A tyrosine, set on a helix among acidic and polar neighbours, marked the site on a carbonic anhydrase from Agaricales that faced a 65-residue minibinder.

Target: MSTALVSGASTYETSPPIPSQELLDRNAKSAESHKIRVGLHDNWEKFPRNAIITCMDSRVHPHKQLGLADHDTTIIRNASGRVTELIDTILTSQYKGTRHFMLIKHTDCGGFYTTGPKFKEHFKAHAKNPDALDSLPAYSASDKRGFGDATIEQVVLSDVEYLRNSPLIFEETTISGWVFDDNTGKIRQVA

Starting binder: SVDELVRRAIAELRAEGSFSDPDLREIRKRATALALFFFLNGLPEADFRIFLAVGVRRFRKETGR

Co-folded model of the target and the binder:
């Protein structure tokens, strides 16, 4: 009667279902208790003065792990929390009233495992055009990936110093630097 | 290199004569962090000088120099 169809099908995705029906069902369930929040377009003075910049790593959950209330901060995320790719978002944040940025790196960040050569080789193996990364000027310097031999503290301090010295950061804007320990769930300040 | 870039920057500030040795040590620490960012992200050395100038002004404001 029972074949292997249930065990094989239920434990392994053979192609990416995007989005999966399970994710859609979870959203439908979550929406049953959704509470409407007032939009900020009429209340710019209520826009969070604090922002978190951190990694896109799926293990990082700022609201849950830091105990944030709904309006304590904005959350800005990308690969490794790399601020060079977030300048426009930082400018927008200051425009809306943000004046403090918490730069948070986590201890098991992919930036400690990635190099430019690894990144480029992977791209060439999967891309429609293996040469596209090299042929687009904005991305031709892709050899600079990851954190090299720097410690997590050095990485945080380097990002903080870059922003503090950026001519695009308002004089009244302040920057702090933090390490999130993936093993303990605690943050500690290093800048 | 990070060390060479920082060494040159500190030599210029020392030649100006407006900073004490303790001040230059702190500026060197900050310049090293800044240079590391430029190195890790492949950013132009010319821009390092622009950012460093902002950092020196920030240091003067903080310390009253």
């Amino acid at each position: 009667m029972s074949t292997a169809l249930v065990s094989g099908a239920s434990t392994y995705e053979t192609s990416p279902p995007i989005p999966s029906q399970e994710l859609l069902d979870r959203n439908a369930k979550s929406a049953e208790s959704h509470k409407i929040r007032v939009g900020l377009h009429d209340n710019w003075e209520k826009f969070p003065r604090n922002a978190i910049i951190t990694c896109m790593d799926s293990r990082v959950h700022p609201h849950k792990q830091l105990g944030l209330a709904d309006h304590d901060t904005t959350i800005i995320r990308n690969a490794s929390g790399r601020v060079t790719e977030l300048i426009d978002t930082i400018l927008t944040s200051q425009y809306k009233g943000t004046r403090h940025f918490m730069l948070i790196k986590h201890t098991d960040c992919g930036g400690f495992y990635t190099t430019g050569p690894k990144f480029k080789e992977h791209f060439k193996a999967h891309a429609k055009n293996p040469d596209a990364l090299d042929s687009l000027p904005a991305y031709s310097a892709s050899d600079k990936r990851g954190f090299g031999d720097a410690t997590i503290e050095q990485v945080v301090l380097s990002d903080v110093e870059y922003l503090r010295n950026s001519p695009l950061i308002f004089e009244e804007t302040t920057i702090s630097g933090w390490v999130f320990d993936d093993n303990t769930g605690k943050i500690r300040q290093v800048a | 290199s990070v060390d060479e870039l920082v060494r040159r920057a500190i030599a210029e500030l020392r030649a100006e004569g407006s900073f004490s040795d303790p001040d230059l040590r702190e500026i060197r620490k900050r310049a090293t962090a800044l240079a590391l960012f430029f190195f890790l992200n492949g950013l132009p050395e010319a821009d390092f000088r622009i950012f460093l100038a902002v950092g020196v002004r920030r240091f003067r404001k903080e310390t009253g120099r």

The binder's second and third helices lay around this tyrosine, Y162, and reached the adjoining loops. Below, positions up to 65 belong to the binder and higher numbers to the target. No binder was made or tested, and all structures and binding effects were predicted.

## Variant 1

The edits were F to N at position 37 and G to A at position 55. Against this target, the variant was predicted to be a far worse binder than the starting design. F37, on the second helix, had rested against target V83, T84, S158, D159 and Y162, while G55, on the third, only grazed N165. No reliable pose emerged, leaving the cause unresolved.

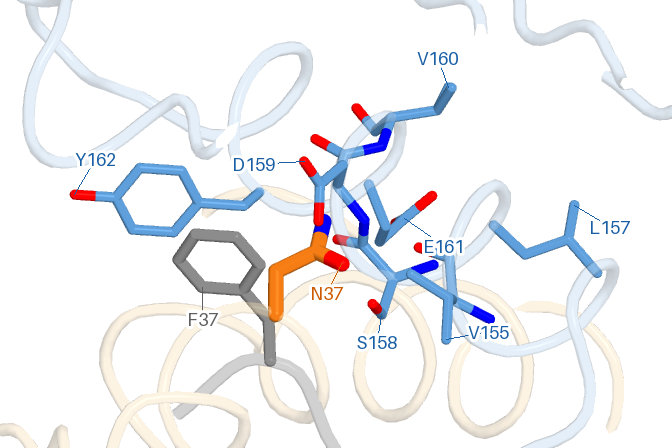
F to N at position 37 near target S158, D159 and Y162, overlaid on the earlier pose, with the old side chain gray, the new orange and target residues blue. The close-ups each come from a single predicted structure, whose polar contacts are dashed; only those that persist from model to model count as bonds in the text.

## Variant 2

With G to Q at position 42 and F to W at position 51 included, the binder was predicted to underperform the best design so far. Loop residue Q42 reached target D143 and K144. W51 kept the phenylalanine's contacts with Y162, N165, S166 and P167 and hydrogen-bonded to the Y162 backbone. These gains did not explain the decline.

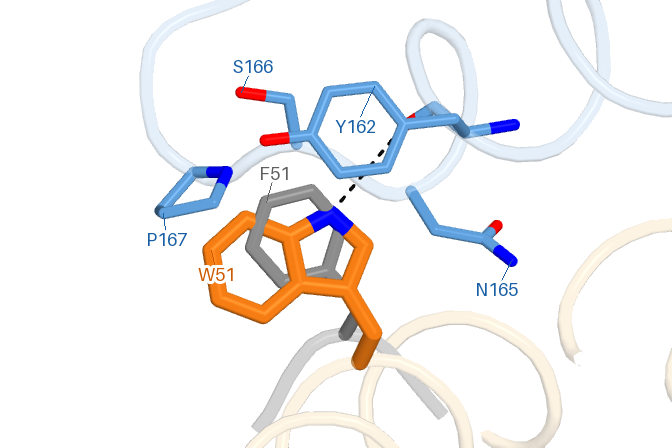
F to W at position 51, with target Y162, N165, S166 and P167.

## Variant 3

The binder bearing L to M at position 40 and F to Y at position 51 performed, in prediction, like the best design so far. M40 replaced leucine against target F147, and Y51 retained its neighbours while adding a hydrogen bond to Y162. Similar size and character probably made both tolerable, but neither was carried forward.

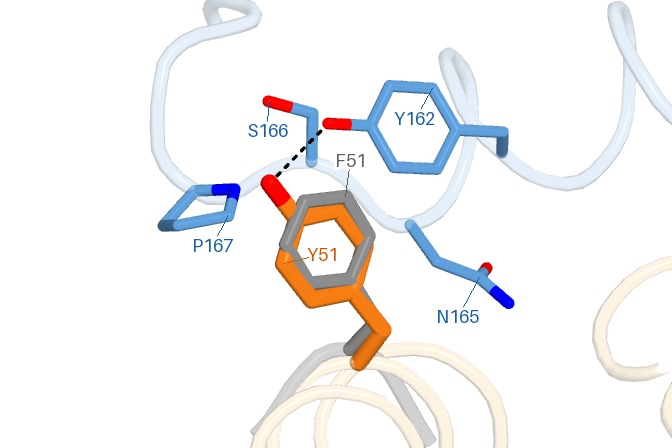
F to Y at position 51, with target Y162, N165, S166 and P167.

## Variant 4

With A to R at position 33, F to M at 38, V to H at 54 and R to W at 58, the binder was expected to bind far less tightly. It could not be placed with confidence. Tryptophan could not reproduce R58's salt bridge to target E161, but the residues facing L157, Y162 and N165 had changed too.

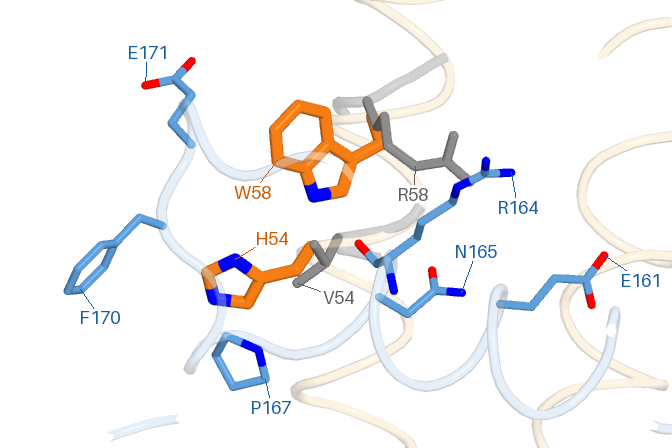
R to W at position 58 and V to H at 54, with target E161, R164 and N165.

## Variant 5

After F to M at position 37 and L to R at position 40, predicted affinity sank far below that of the best design so far. M37 no longer reached target V83, and binder L36 lost Q154 and S158. R40 stayed against F147 and hydrogen-bonded to its backbone. New hydrogen bonds apparently did not compensate for the altered fit of the second helix.

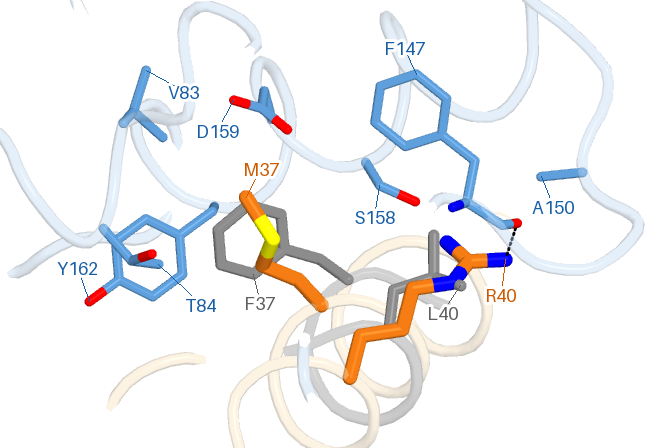
F to M at position 37 and L to R at 40, with target V83, T84, F147 and Y162.

## Variant 6

This variant combined L to F at position 34, N to A at 41, F to I at 51 and G to V at 55, and was predicted to be a far worse binder than the best design so far. No dependable pose was found. Alanine could not form N41's hydrogen bond to target R82, and L34 and F51 had both touched Y162, leaving several possible causes.

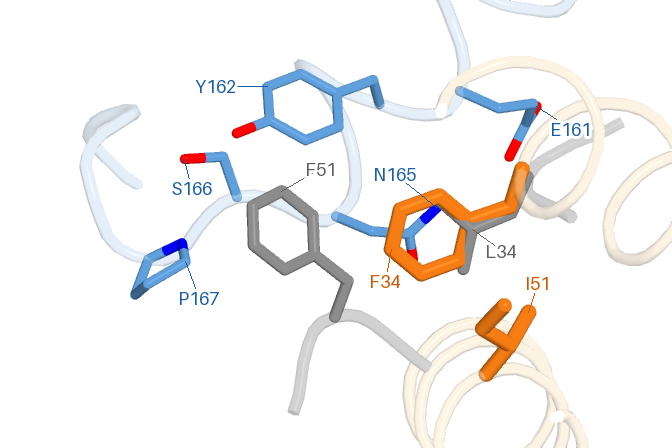
L to F at position 34 and F to I at 51, with target E161, Y162 and P167.

## Variant 7

As long as it included R to E at position 30 and F to W at position 37, the binder was predicted to trail the best design so far by a wide margin. Its placement was uncertain. R30 had lain against target E161, which a glutamate might repel, and tryptophan might have crowded the space beside Y162.

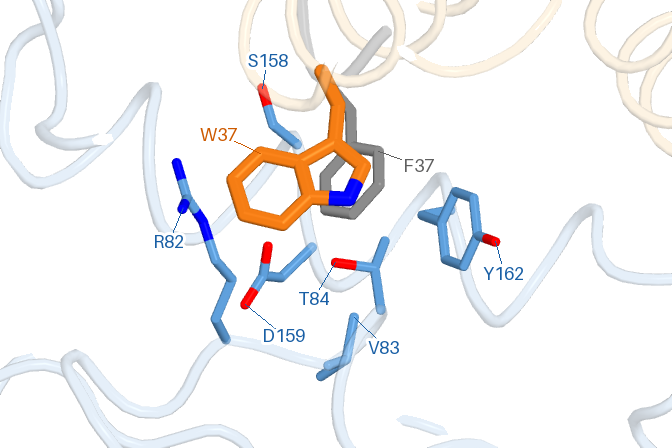
F to W at position 37, with target T84, S158, D159 and Y162.

## Variant 8

The binder bearing L to Y at position 34, L to D at 36, F to R at 37 and F to L at 51 greatly underperformed the best design so far in prediction. No trustworthy pose resulted. Charges had replaced nonpolar side chains that both touched target S158, and burying them may have been costly.

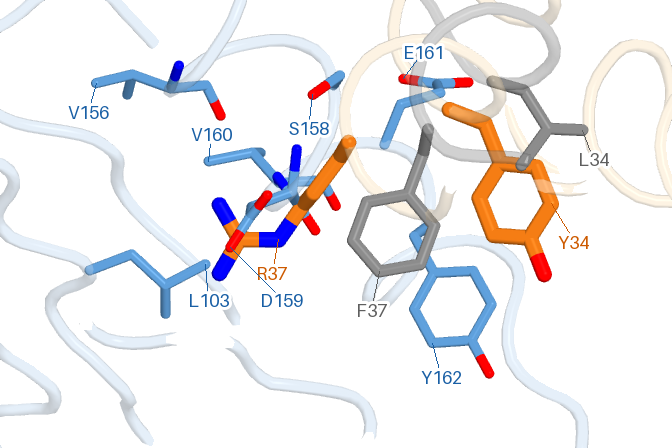
F to R at position 37 and L to Y at 34 near target D159, E161 and Y162, overlaid on the earlier pose.

## Variant 9

With R to K at position 30, L to V at 34 and 36, and L to M at 43, the binder was expected to bind far less tightly. K30 and M43 kept their partners, target E161 and Y162. However, V34 traded Y162 for N165, V36 lost Q154, and binder R58 lost its bonds to E161 and N165. The shorter valines may have changed how the helices were seated.

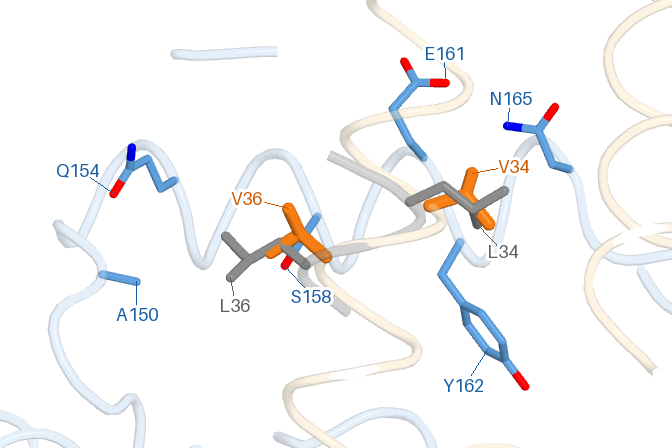
L to V at positions 34 and 36, with target Q154, S158, E161 and Y162.

## Variant 10

Following L to A at position 34 and L to I at position 36, computed affinity fell far below that of the best design so far. I36 preserved the contacts with target Q154 and S158, whereas A34 left Y162 and hardly reached E161. Binder F38 also lost Y162, and F51 lost S166 and P167, suggesting that L34 had helped support the surrounding aromatic residues.

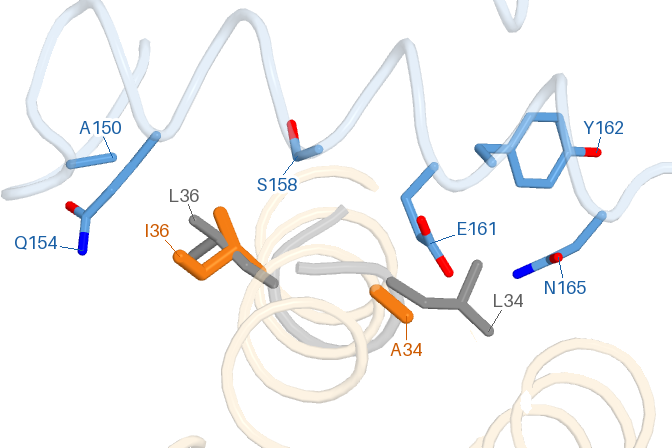
L to I at position 36 and L to A at 34, with target Q154, S158, E161 and Y162.

## Variant 11

The edits were A to F at position 33, L to Q at 40, F to Q at 51 and R to K at 58. The variant was modelled as a worse binder than the best design so far. F33 gained target Q154, but Q40 exchanged nonpolar contact with F147 for a hydrogen bond to its backbone. Q51 lost S166 and P167, and K58 bonded to the R164 backbone instead of E161 and N165. The losses plausibly outweighed the gains.

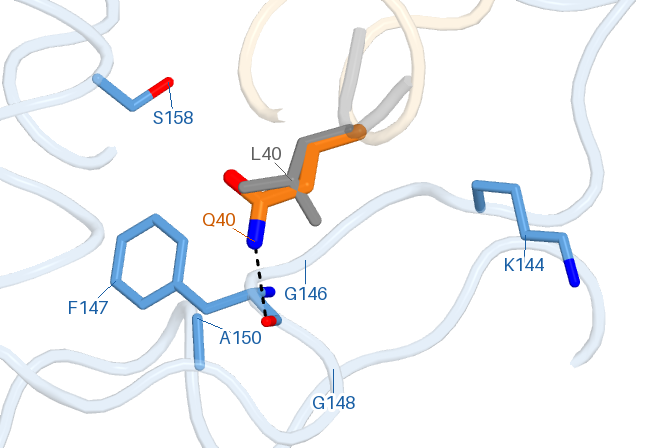
L to Q at position 40, with target G146, F147 and G148.

## Variant 12

With L to K at position 34 and L to Y at position 43 included, the binder was predicted to fall well short of the best design so far. It lacked a credible pose. Both leucines had touched target Y162, and a charge or a bulkier ring may have fitted poorly there.

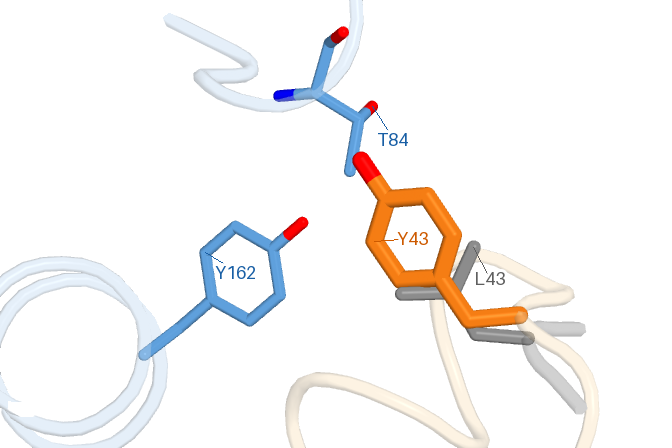
L to Y at position 43 near target T84 and Y162, overlaid on the earlier pose.

## Variant 13

The binder bearing R to Y at position 30, L to H at 34, F to Y at 37 and L to D at 40 was computed to perform far below the best design so far. Its position remained unsettled. Aspartate was probably a poor partner for the ring of target F147, although the edits facing E161 and Y162 could also have contributed.

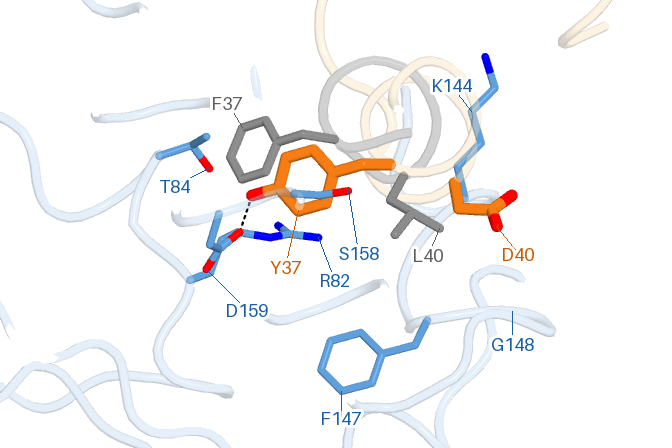
F to Y at position 37 and L to D at 40, with target T84, F147 and D159.

## Variant 14

With F to N at position 37 and V to N at position 54, the binder was expected to bind more tightly, and both edits were carried forward. N37 gave up target V83 and T84, kept S158 and Y162, and hydrogen-bonded to D159. Where valine had simply touched N165, N54 hydrogen-bonded to the backbone of N165 and S166. Binder N41 gained a bond to T84, though L34 lost Y162 and R58 lost its salt bridge.

The amides appeared to suit these polar groups. Since N37 had also been present in variant 1, its effect evidently depended on the accompanying edit.

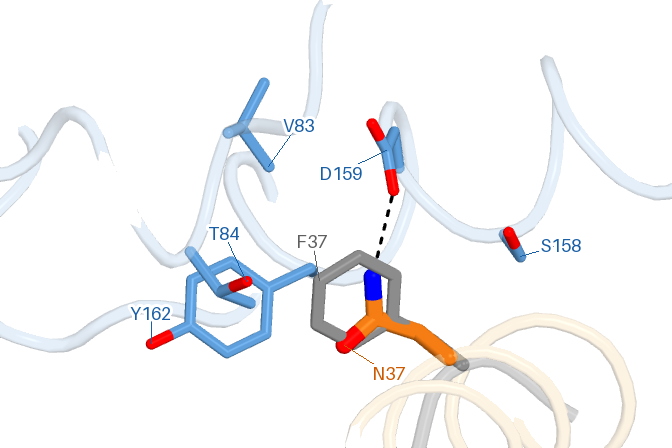
F to N at position 37, with target T84, S158, D159 and Y162.

## Variant 15

After A to H at position 33, N to A at 37, G to A at 55 and K to R at 61, predicted affinity stayed about level with the best design so far, and the edits were not kept. H33 retained target L157 and E161, and R61 preserved the salt bridge to E171. A37 lost the bond to D159, while the A55 backbone gained one to N165. The D159 bond therefore seemed dispensable, or its loss was offset.

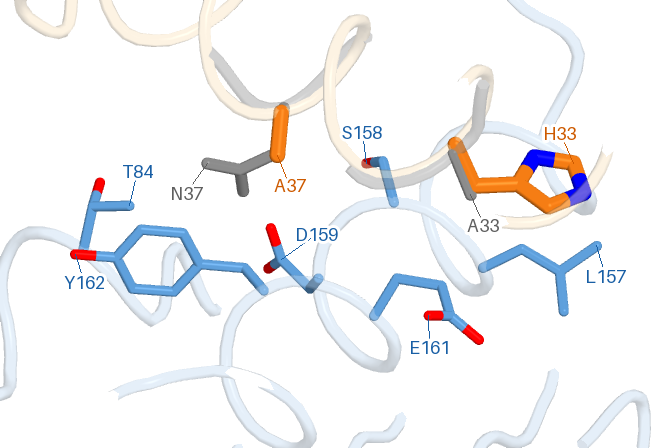
N to A at position 37 and A to H at 33, with target L157, D159, E161 and Y162.

## Variant 16

This variant carried P to A at position 22, I to E at 27, F to K at 39 and G to A at 55. It was predicted to be a better binder than the best design so far, and all four edits were retained. Positions 22 and 27 made no lasting target contact before or after, and K39 gave up the phenylalanine's contact with target K144. The A55 backbone hydrogen-bonded to N165, and binder R58 regained its bonds to E161 and N165.

Alanine may have steadied the third helix, and charged residues may have suited exposed positions, but no edit was isolated. N37 and A55, the pair from variant 1, now coexisted, suggesting that N54 helped accommodate them.

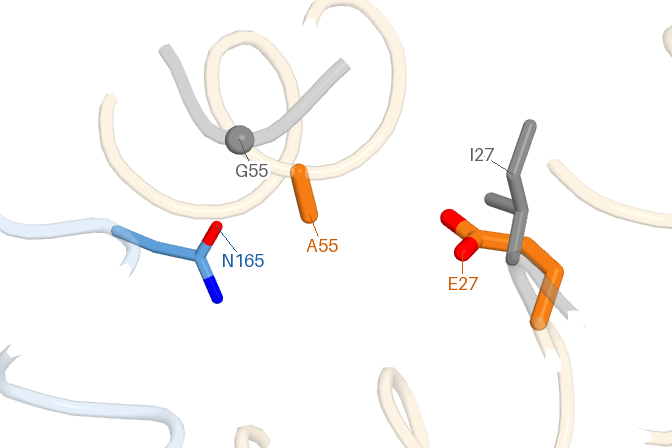
G to A at position 55 and I to E at 27, with target N165.

## Variant 17

With R to Y at position 30 and F to M at position 38 included, the binder was predicted to lag far behind the best design so far. No convincing pose was obtained. The edits removed a positive charge beside target E161 and a ring against Y162, and either could have mattered.

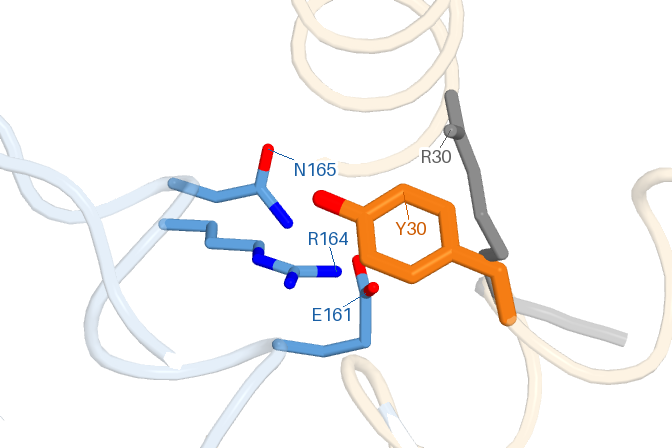
R to Y at position 30 near target E161, R164 and N165, overlaid on the earlier pose.

## The final design and the target's preferences

The best design overall was variant 16, which carried A22, E27, N37, K39, N54 and A55. It was predicted to bind far better than the starting design, with a confidently modelled interface.

Final binder: SVDELVRRAIAELRAEGSFSDADLREERKRATALALNFKLNGLPEADFRIFLANAVRRFRKETGR

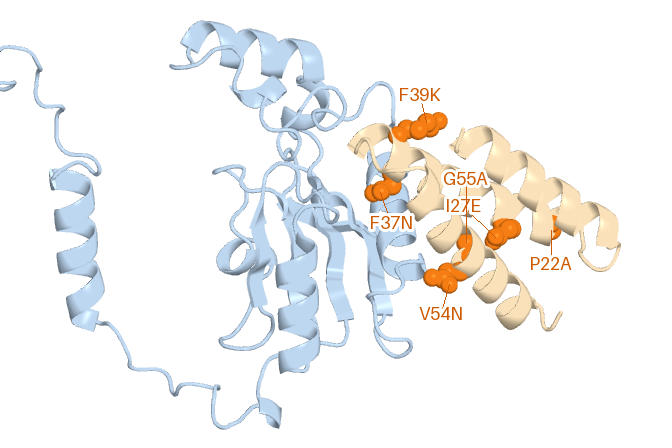
The final complex, with the target pale blue, the binder pale orange and side chains that differ from the start as orange spheres.

The predictions favored nonpolar side chains around target Y162: binder F38, L43 and F51, the last also reaching P167. They favored leucine at 34 and 36 along the target helix, and leucine or methionine at 40 against F147. Tyrosine was tolerated at 51.

Polar target groups were best matched by N41 at R82 and T84, N54 and a small A55 at N165, R30 and R58 at E161, and lysine or arginine at 61 for E171. Alongside N54, a small residue at 37, asparagine or alanine, suited the space by S158 and D159.

The predictions argued against replacing R30, L34, L36, F38 or L43, putting a charge at 40, or losing the ring at 51 or the arginine at 58. Because edits always came in groups, these cautions applied to combinations more firmly than to single positions. Extra hydrogen bonds alone were no guarantee of tighter predicted binding.